# Reading a Nanobody Interface with Bacterial Thioredoxin

The target, a bacterial thioredoxin: MANIIEANAATFDDLLTNDLPVVIDFWAPWCGPCRMLSPVVDEIAGELEGKIVVAKCNVDENQDLAMKYGVMSIPTIVMLKGGSEVMRSVGAVPKPKLKGDIEANL

The starting nanobody: DVQLVESGGGLVQPGGSLRLSCAASGFTFSSYIMGWFRQAPGKEREFIGAISPKGGITYYAVSEKGRFTISRDNSKNTLYLQMNSLRPEDTAVYYCAALDLESGRDFIEDNIDYWGQGTLVTVSS

A model of the two together, with the target as the first chain:
Amino acid sequence: MANIIEANAATFDDLLTNDLPVVIDFWAPWCGPCRMLSPVVDEIAGELEGKIVVAKCNVDENQDLAMKYGVMSIPTIVMLKGGSEVMRSVGAVPKPKLKGDIEANL
Amino acid sequence: DVQLVESGGGLVQPGGSLRLSCAASGFTFSSYIMGWFRQAPGKEREFIGAISPKGGITYYAVSEKGRFTISRDNSKNTLYLQMNSLRPEDTAVYYCAALDLESGRDFIEDNIDYWGQGTLVTVSS
Repeated sequence: MANIIEANAATFDDLLTNDLPVVIDFWAPWCGPCRMLSPVVDEIAGELEGKIVVAKCNVDENQDLAMKYGVMSIPTIVMLKGGSEVMRSVGAVPKPKLKGDIEANL
Repeated sequence: DVQLVESGGGLVQPGGSLRLSCAASGFTFSSYIMGWFRQAPGKEREFIGAISPKGGITYYAVSEKGRFTISRDNSKNTLYLQMNSLRPEDTAVYYCAALDLESGRDFIEDNIDYWGQGTLVTVSS
């Protein structure tokens, strides 16, 4: 996975201080829609390389991070700029919608 | 011996609400992803949604459109389904399902470890 960071307690501070917008995919292995959205996120990461940083957060391994951002359903995409949330997308949405929402907040 | 026993089904008018319960025994409830499926007459069993072992995280079938809410109470070993704005097409047998988190598998019909016997919900005008 090019340009995809695993978001966890060890990496999260670096994500929060990134100069580029950060897009975080909150997911779990048991979530079928999350697995369907994952390749869409990978495509967007490649298409917006250099404009965003993409990370994925397994909520079963990182429950504290999911709670911190109020993630109560999955999949959920959270976009951060300078450590502040600027957008979120809940549910498995079509690629044009997700990419458009990300681009609107670049 | 593992048991999942659904209850709370019955007859309800369109636009009405109903709360289903699923009482679990014979396994460590708090270690399992829990969820609901339903089967309308003559149709295949359909996924509704699932909830994480600790109850903080859910996901729902795309077609659900926010009318249903899954919750769990691990102190009572009980899974719930709150159904609002019910329609005749919601008429089905509703099944409780359990999947071991450590399996690492998707919450889909073929991967389910334990099934309940079902409770009938009839939505009629």

The site spans target W30 and the helix just after it, a patch around V59 and Q63, and the loop from V71 to I74. Initially, binder I33, A50, S52, I57 and Y59 gather around target W30, binder T58 pairs with the backbone of target M72 and I74, and CDR3 meets target W30 and R35.

Numbering is sequential along each chain and follows no antibody scheme. All structures are computed, as is every verdict on binding; nothing is measured. Each round alters the template, the best binder so far.

## 1. G56I+T58D

What happens when CDR2 takes G56I+T58D? The pair ranks lower, and the template stays. Binder G56 grazes target V71 and M72, beside T58's backbone pairing, but the variant cannot be placed reliably. Either added bulk or added charge might disturb that pairing.

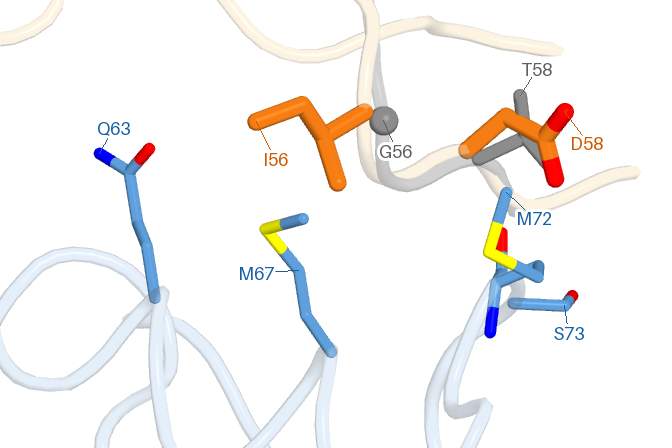
G56I+T58D near target Q63, M67, M72 and S73, with old side chains gray, new ones orange and target residues blue. Throughout, dashed lines are the polar contacts of just the one model drawn; the description keeps to bonds found in a majority of the models.

## 2. D106E

Does one more methylene in CDR3, D106E, matter? It gives a far better predicted binder, which becomes the template. Aspartate forms a salt bridge with target R35; glutamate loses it but lies against both G32 and R35, suggesting that reach counts. Elsewhere, binder L101 and F107 settle against target D60 and W30 respectively, while binder I57 leaves W30 and T58 loses a hydrogen bond to target M72.

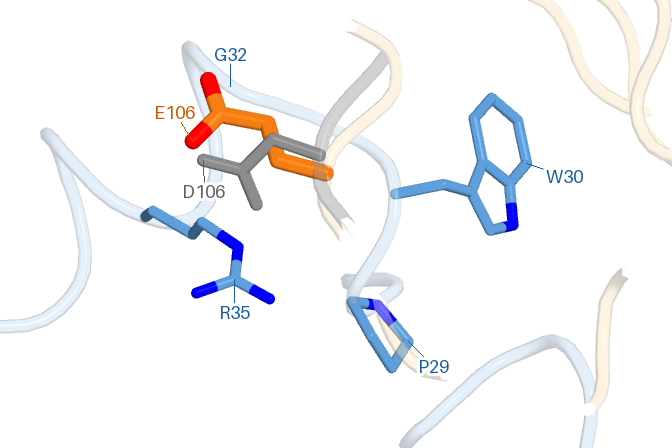
D106E beside target W30, G32 and R35.

## 3. I57M

How does flexible methionine compare with branched isoleucine in CDR2? I57M comes out behind in the prediction. Isoleucine rests on target V59, S73 and I74; methionine drops S73 and adds W30, V71 and M72. The wider contact does not explain the loss, though isoleucine's rigidity may help.

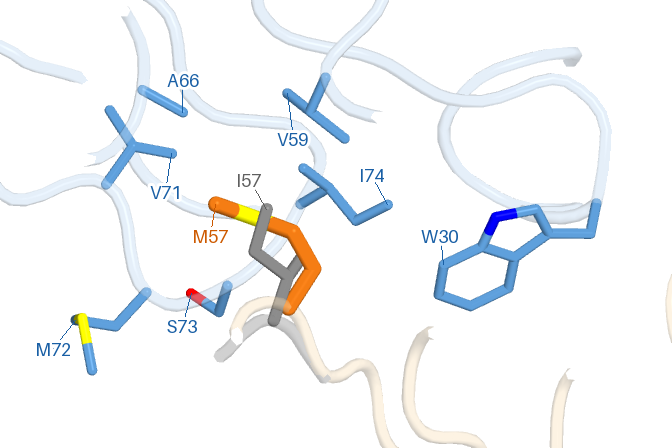
I57M among target W30, V59 and V71 to I74.

## 4. L101M

And methionine in CDR3, with L101M? It ranks lower. Leucine sits against target D60, whereas methionine only brushes it. A branched side chain may fill this spot more snugly.

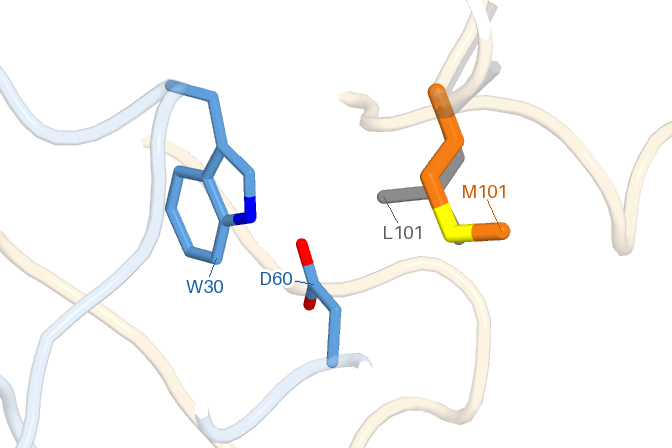
L101M beside target W30 and D60.

## 5. G55L

What does G55L do in CDR2? It comes out ahead in the prediction and is carried forward. Glycine has no lasting contact, while leucine reaches target Q63 and M67. Covering this helix surface, including its nonpolar methionine, plausibly supplies the gain.

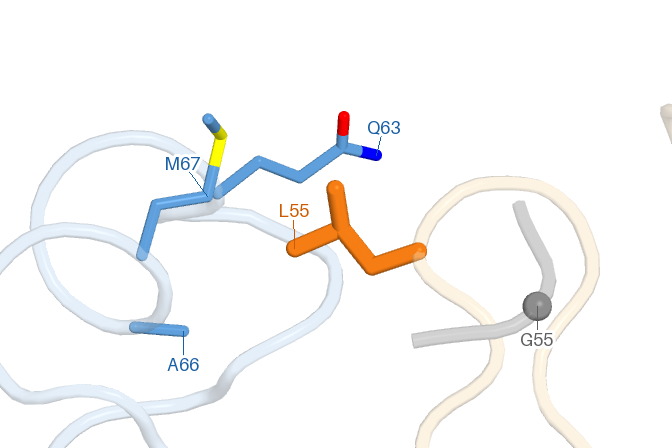
G55L near target Q63, A66 and M67, with the old binder overlaid on the new pose.

## 6. L55F+Y59R

Suppose CDR2 gains one ring and loses another, through L55F+Y59R? The result is a far poorer predicted binder, with no dependable pose. Besides replacing the leucine on target Q63 and M67, it removes a tyrosine that covers target W30, C31 and P33 and hydrogen-bonds to the W30 and G32 backbone. Arginine may mimic that poorly, but neither substitution is tested alone.

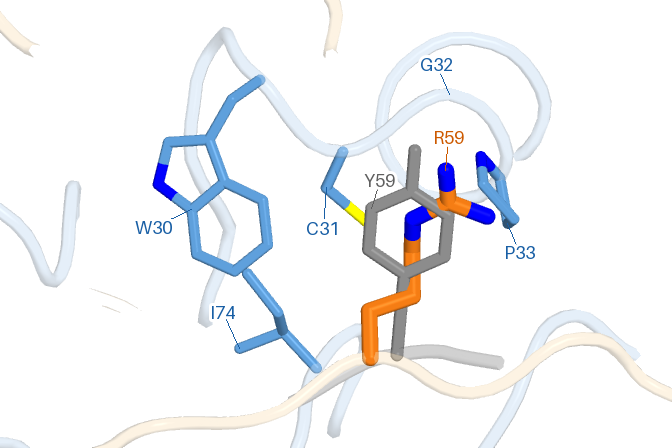
Y59R beside target W30, C31, G32, P33 and I74.

## 7. L101A

What follows from trimming leucine to a methyl group, L101A? The design ranks far lower. Alanine keeps no steady hold on target D60, where leucine rests. Across leucine, methionine and alanine, rank falls as this contact fades, suggesting that it matters.

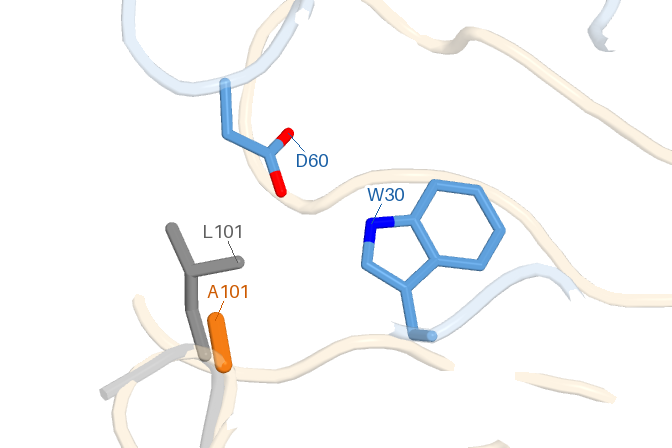
L101A beside target W30 and D60.

## 8. S52G+K54H

How does CDR2 respond to S52G+K54H? The pair ranks higher and becomes the template. Glycine gives up most of serine's contact with target W30. Lysine by now only skims target Q63, whereas histidine lies against it and hydrogen-bonds to D60 and Q63. Its ring can both donate and accept hydrogen bonds, which may suit this polar patch, though the round cannot divide the credit.

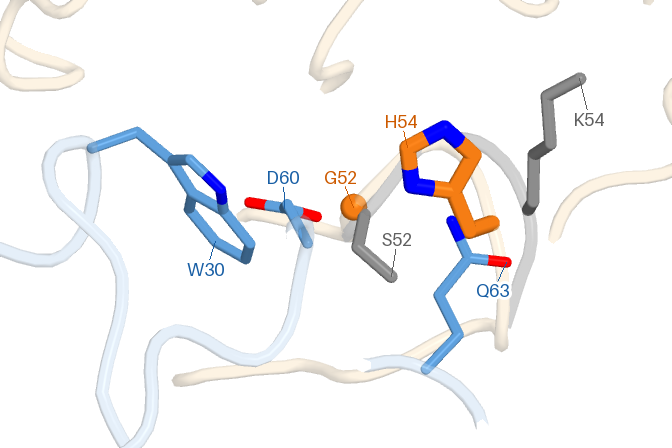
S52G+K54H near target W30, D60 and Q63.

## 9. G52E

What if G52E puts an acid beside target W30? It comes out far behind in the prediction. Glutamate meets the tryptophan more fully than glycine does, but binder A50 loses that ring, and H54 loses its hydrogen bonds to target D60 and Q63. The new side chain may push CDR2 out of position.

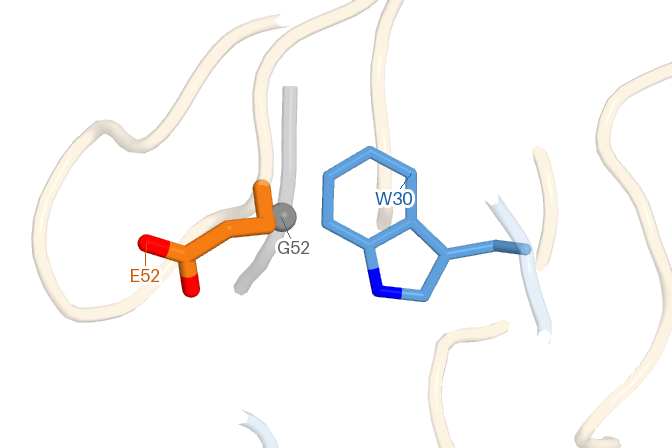
G52E beside target W30.

## 10. E106N

Can a shorter, neutral amide serve in CDR3? E106N is a far poorer predicted binder. Asparagine still touches target R35 but trades packing against G32 for a hydrogen bond to its backbone, and binder H54 loses its bond to target D60. Both length and charge may contribute.

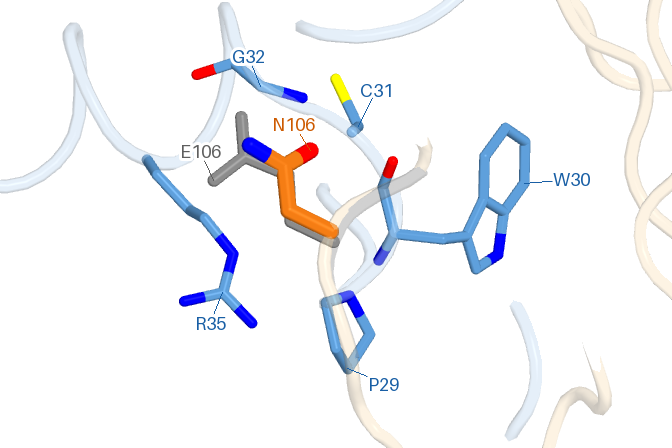
E106N near target W30, C31, G32 and R35.

## 11. I51P+G56R

How do two lightly engaged CDR2 positions take I51P+G56R? The variant ranks far lower. Binder I51 just brushes target W30, as G56 does target M72, and the new pose is too uncertain to read. Proline might distort the strand, or arginine might disfavor a turn that glycine permits.

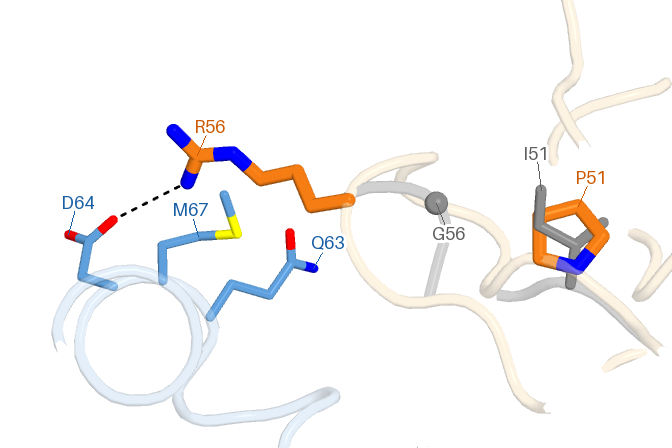
I51P+G56R near target Q63, D64 and M67.

## 12. I33Y+P53E

What about I33Y+P53E, spanning CDR1 and CDR2? This is a far poorer predicted binder, without a trustworthy pose. In the template, I33 leans on target W30 and P53 grazes target D60. Tyrosine could crowd the tryptophan, or glutamate could repel the aspartate; the effects cannot be separated.

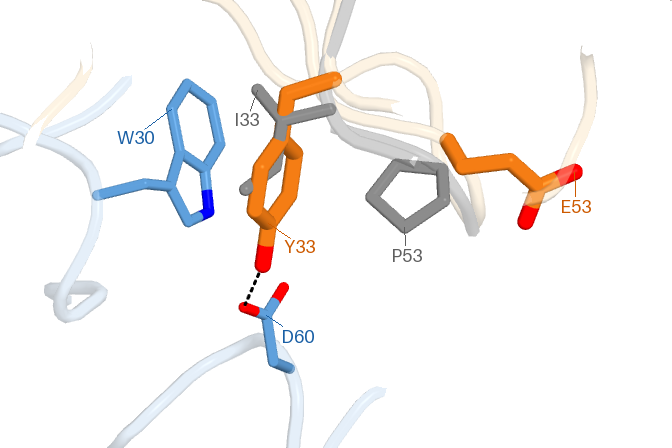
I33Y+P53E beside target W30 and D60.

## 13. G52S

With H54 in place, what does restoring serine through G52S do? It ranks far lower. Serine regains contact with target W30, but binder H54 loses its hydrogen bonds to target D60 and Q63, and binder I57 leaves target M72. This isolates glycine's value in this template: as with glutamate, a side chain here seems to keep the histidine from seating.

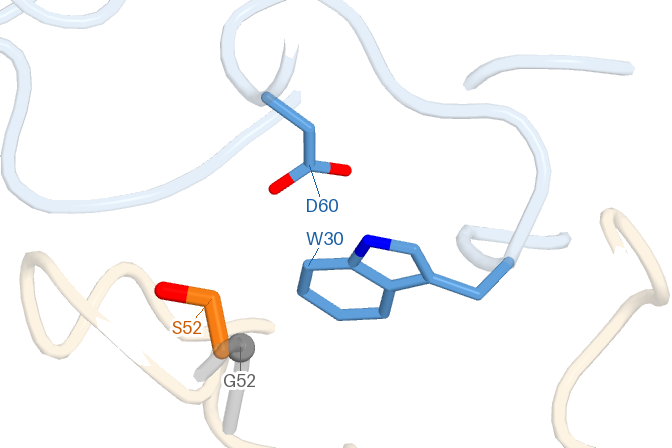
G52S beside target W30 and D60.

## 14. H54R+L101K

How do positive charges near target D60 fare, with H54R+L101K? They come out behind in the prediction. Arginine touches target Q63 without histidine's hydrogen bonds, and lysine loses leucine's contact with D60. Neither forms a salt bridge, and either loss could explain the result.

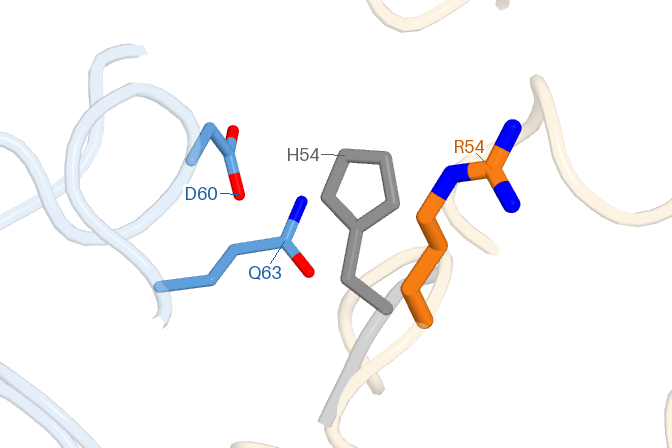
H54R beside target D60 and Q63.

## 15. I57T

Is a smaller, polar branched residue suited to position 57? I57T is a poorer predicted binder. Isoleucine now spans target V59 and V71 through I74, while threonine keeps only M72. Taken with methionine's result, this suggests that the largely nonpolar patch rewards both bulk and shape.

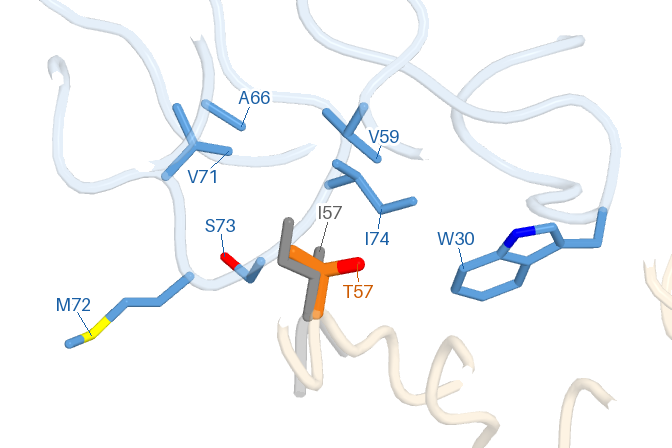
I57T among target V59 and V71 to I74.

## 16. E106H

What does a ring at position 106 bring? E106H ranks far lower. Histidine keeps target R35 but exchanges G32 for W30, and binder H54 loses its hydrogen bond to target D60. The ring may be unable to follow glutamate's path along the helix.

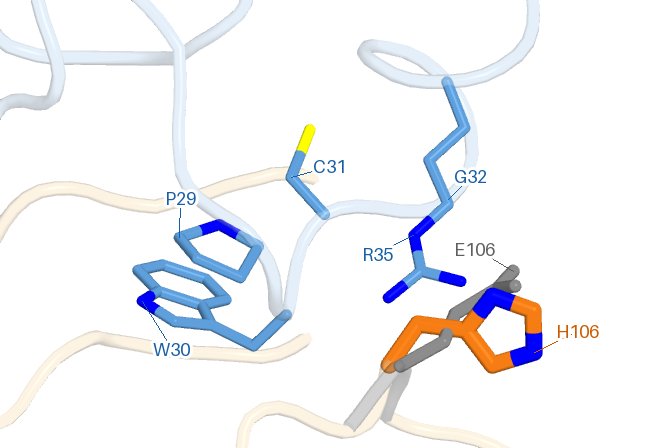
E106H near target W30, G32 and R35.

## 17. E106M

And a long, uncharged chain, E106M? It ranks lower, by less than asparagine or histidine. Methionine preserves the packing against target G32 and R35, although hydrogen bonds from binder H54 to target D60 and binder Y59 to target G32 disappear. Reach appears to supply part of glutamate's advantage, and negative charge near R35 may add to it.

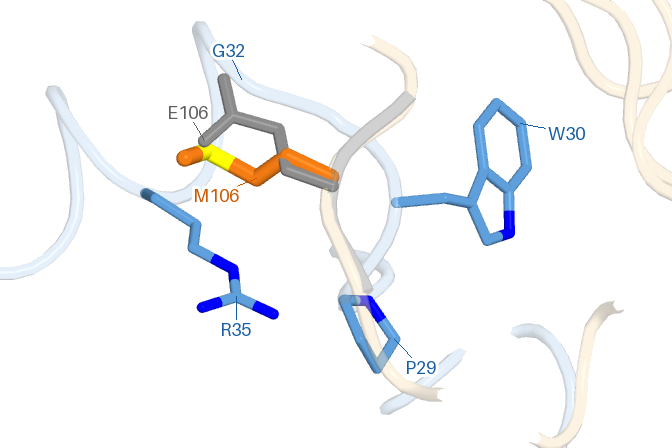
E106M near target W30, G32 and R35.

## What the predictions favor

The best design carries S52G+K54H+G55L+D106E. It is a far better predicted binder than the start, with a confidently modelled interface.

Its sequence: DVQLVESGGGLVQPGGSLRLSCAASGFTFSSYIMGWFRQAPGKEREFIGAIGPHLGITYYAVSEKGRFTISRDNSKNTLYLQMNSLRPEDTAVYYCAALDLESGREFIEDNIDYWGQGTLVTVSS

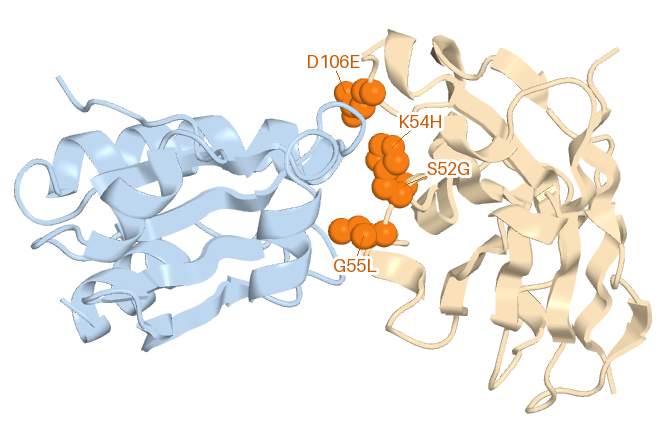
The final complex, with the target pale blue, the binder pale orange and side chains that differ from the start as orange spheres.

So what does this thioredoxin want? The predictions favor nonpolar and aromatic side chains around target W30, supplied by binder I33, A50, Y59 and F107. Backbone hydrogen bonds join binder T58 to target M72 and I74, binder G104 to target R35, and binder F107 to target W30. None of these binder positions is varied alone, so their roles rest mainly on the modelled contacts.

In the binder's CDR2, the favored pattern is glycine at 52 together with a hydrogen-bonding histidine at 54, leucine at 55 against target Q63 and M67, and isoleucine at 57 across the target's V71 to I74 loop. In CDR3, it is leucine at 101 against target D60 and a long, acidic glutamate at 106 along target G32 and R35.

The predictions disfavor serine or glutamate at 52 alongside H54, smaller or more flexible residues at 57 and 101, and short or ring-shaped ones at 106. They also caution against the paired changes that put bulk at 56 or replace I33 or Y59, all of which leave the pose uncertain.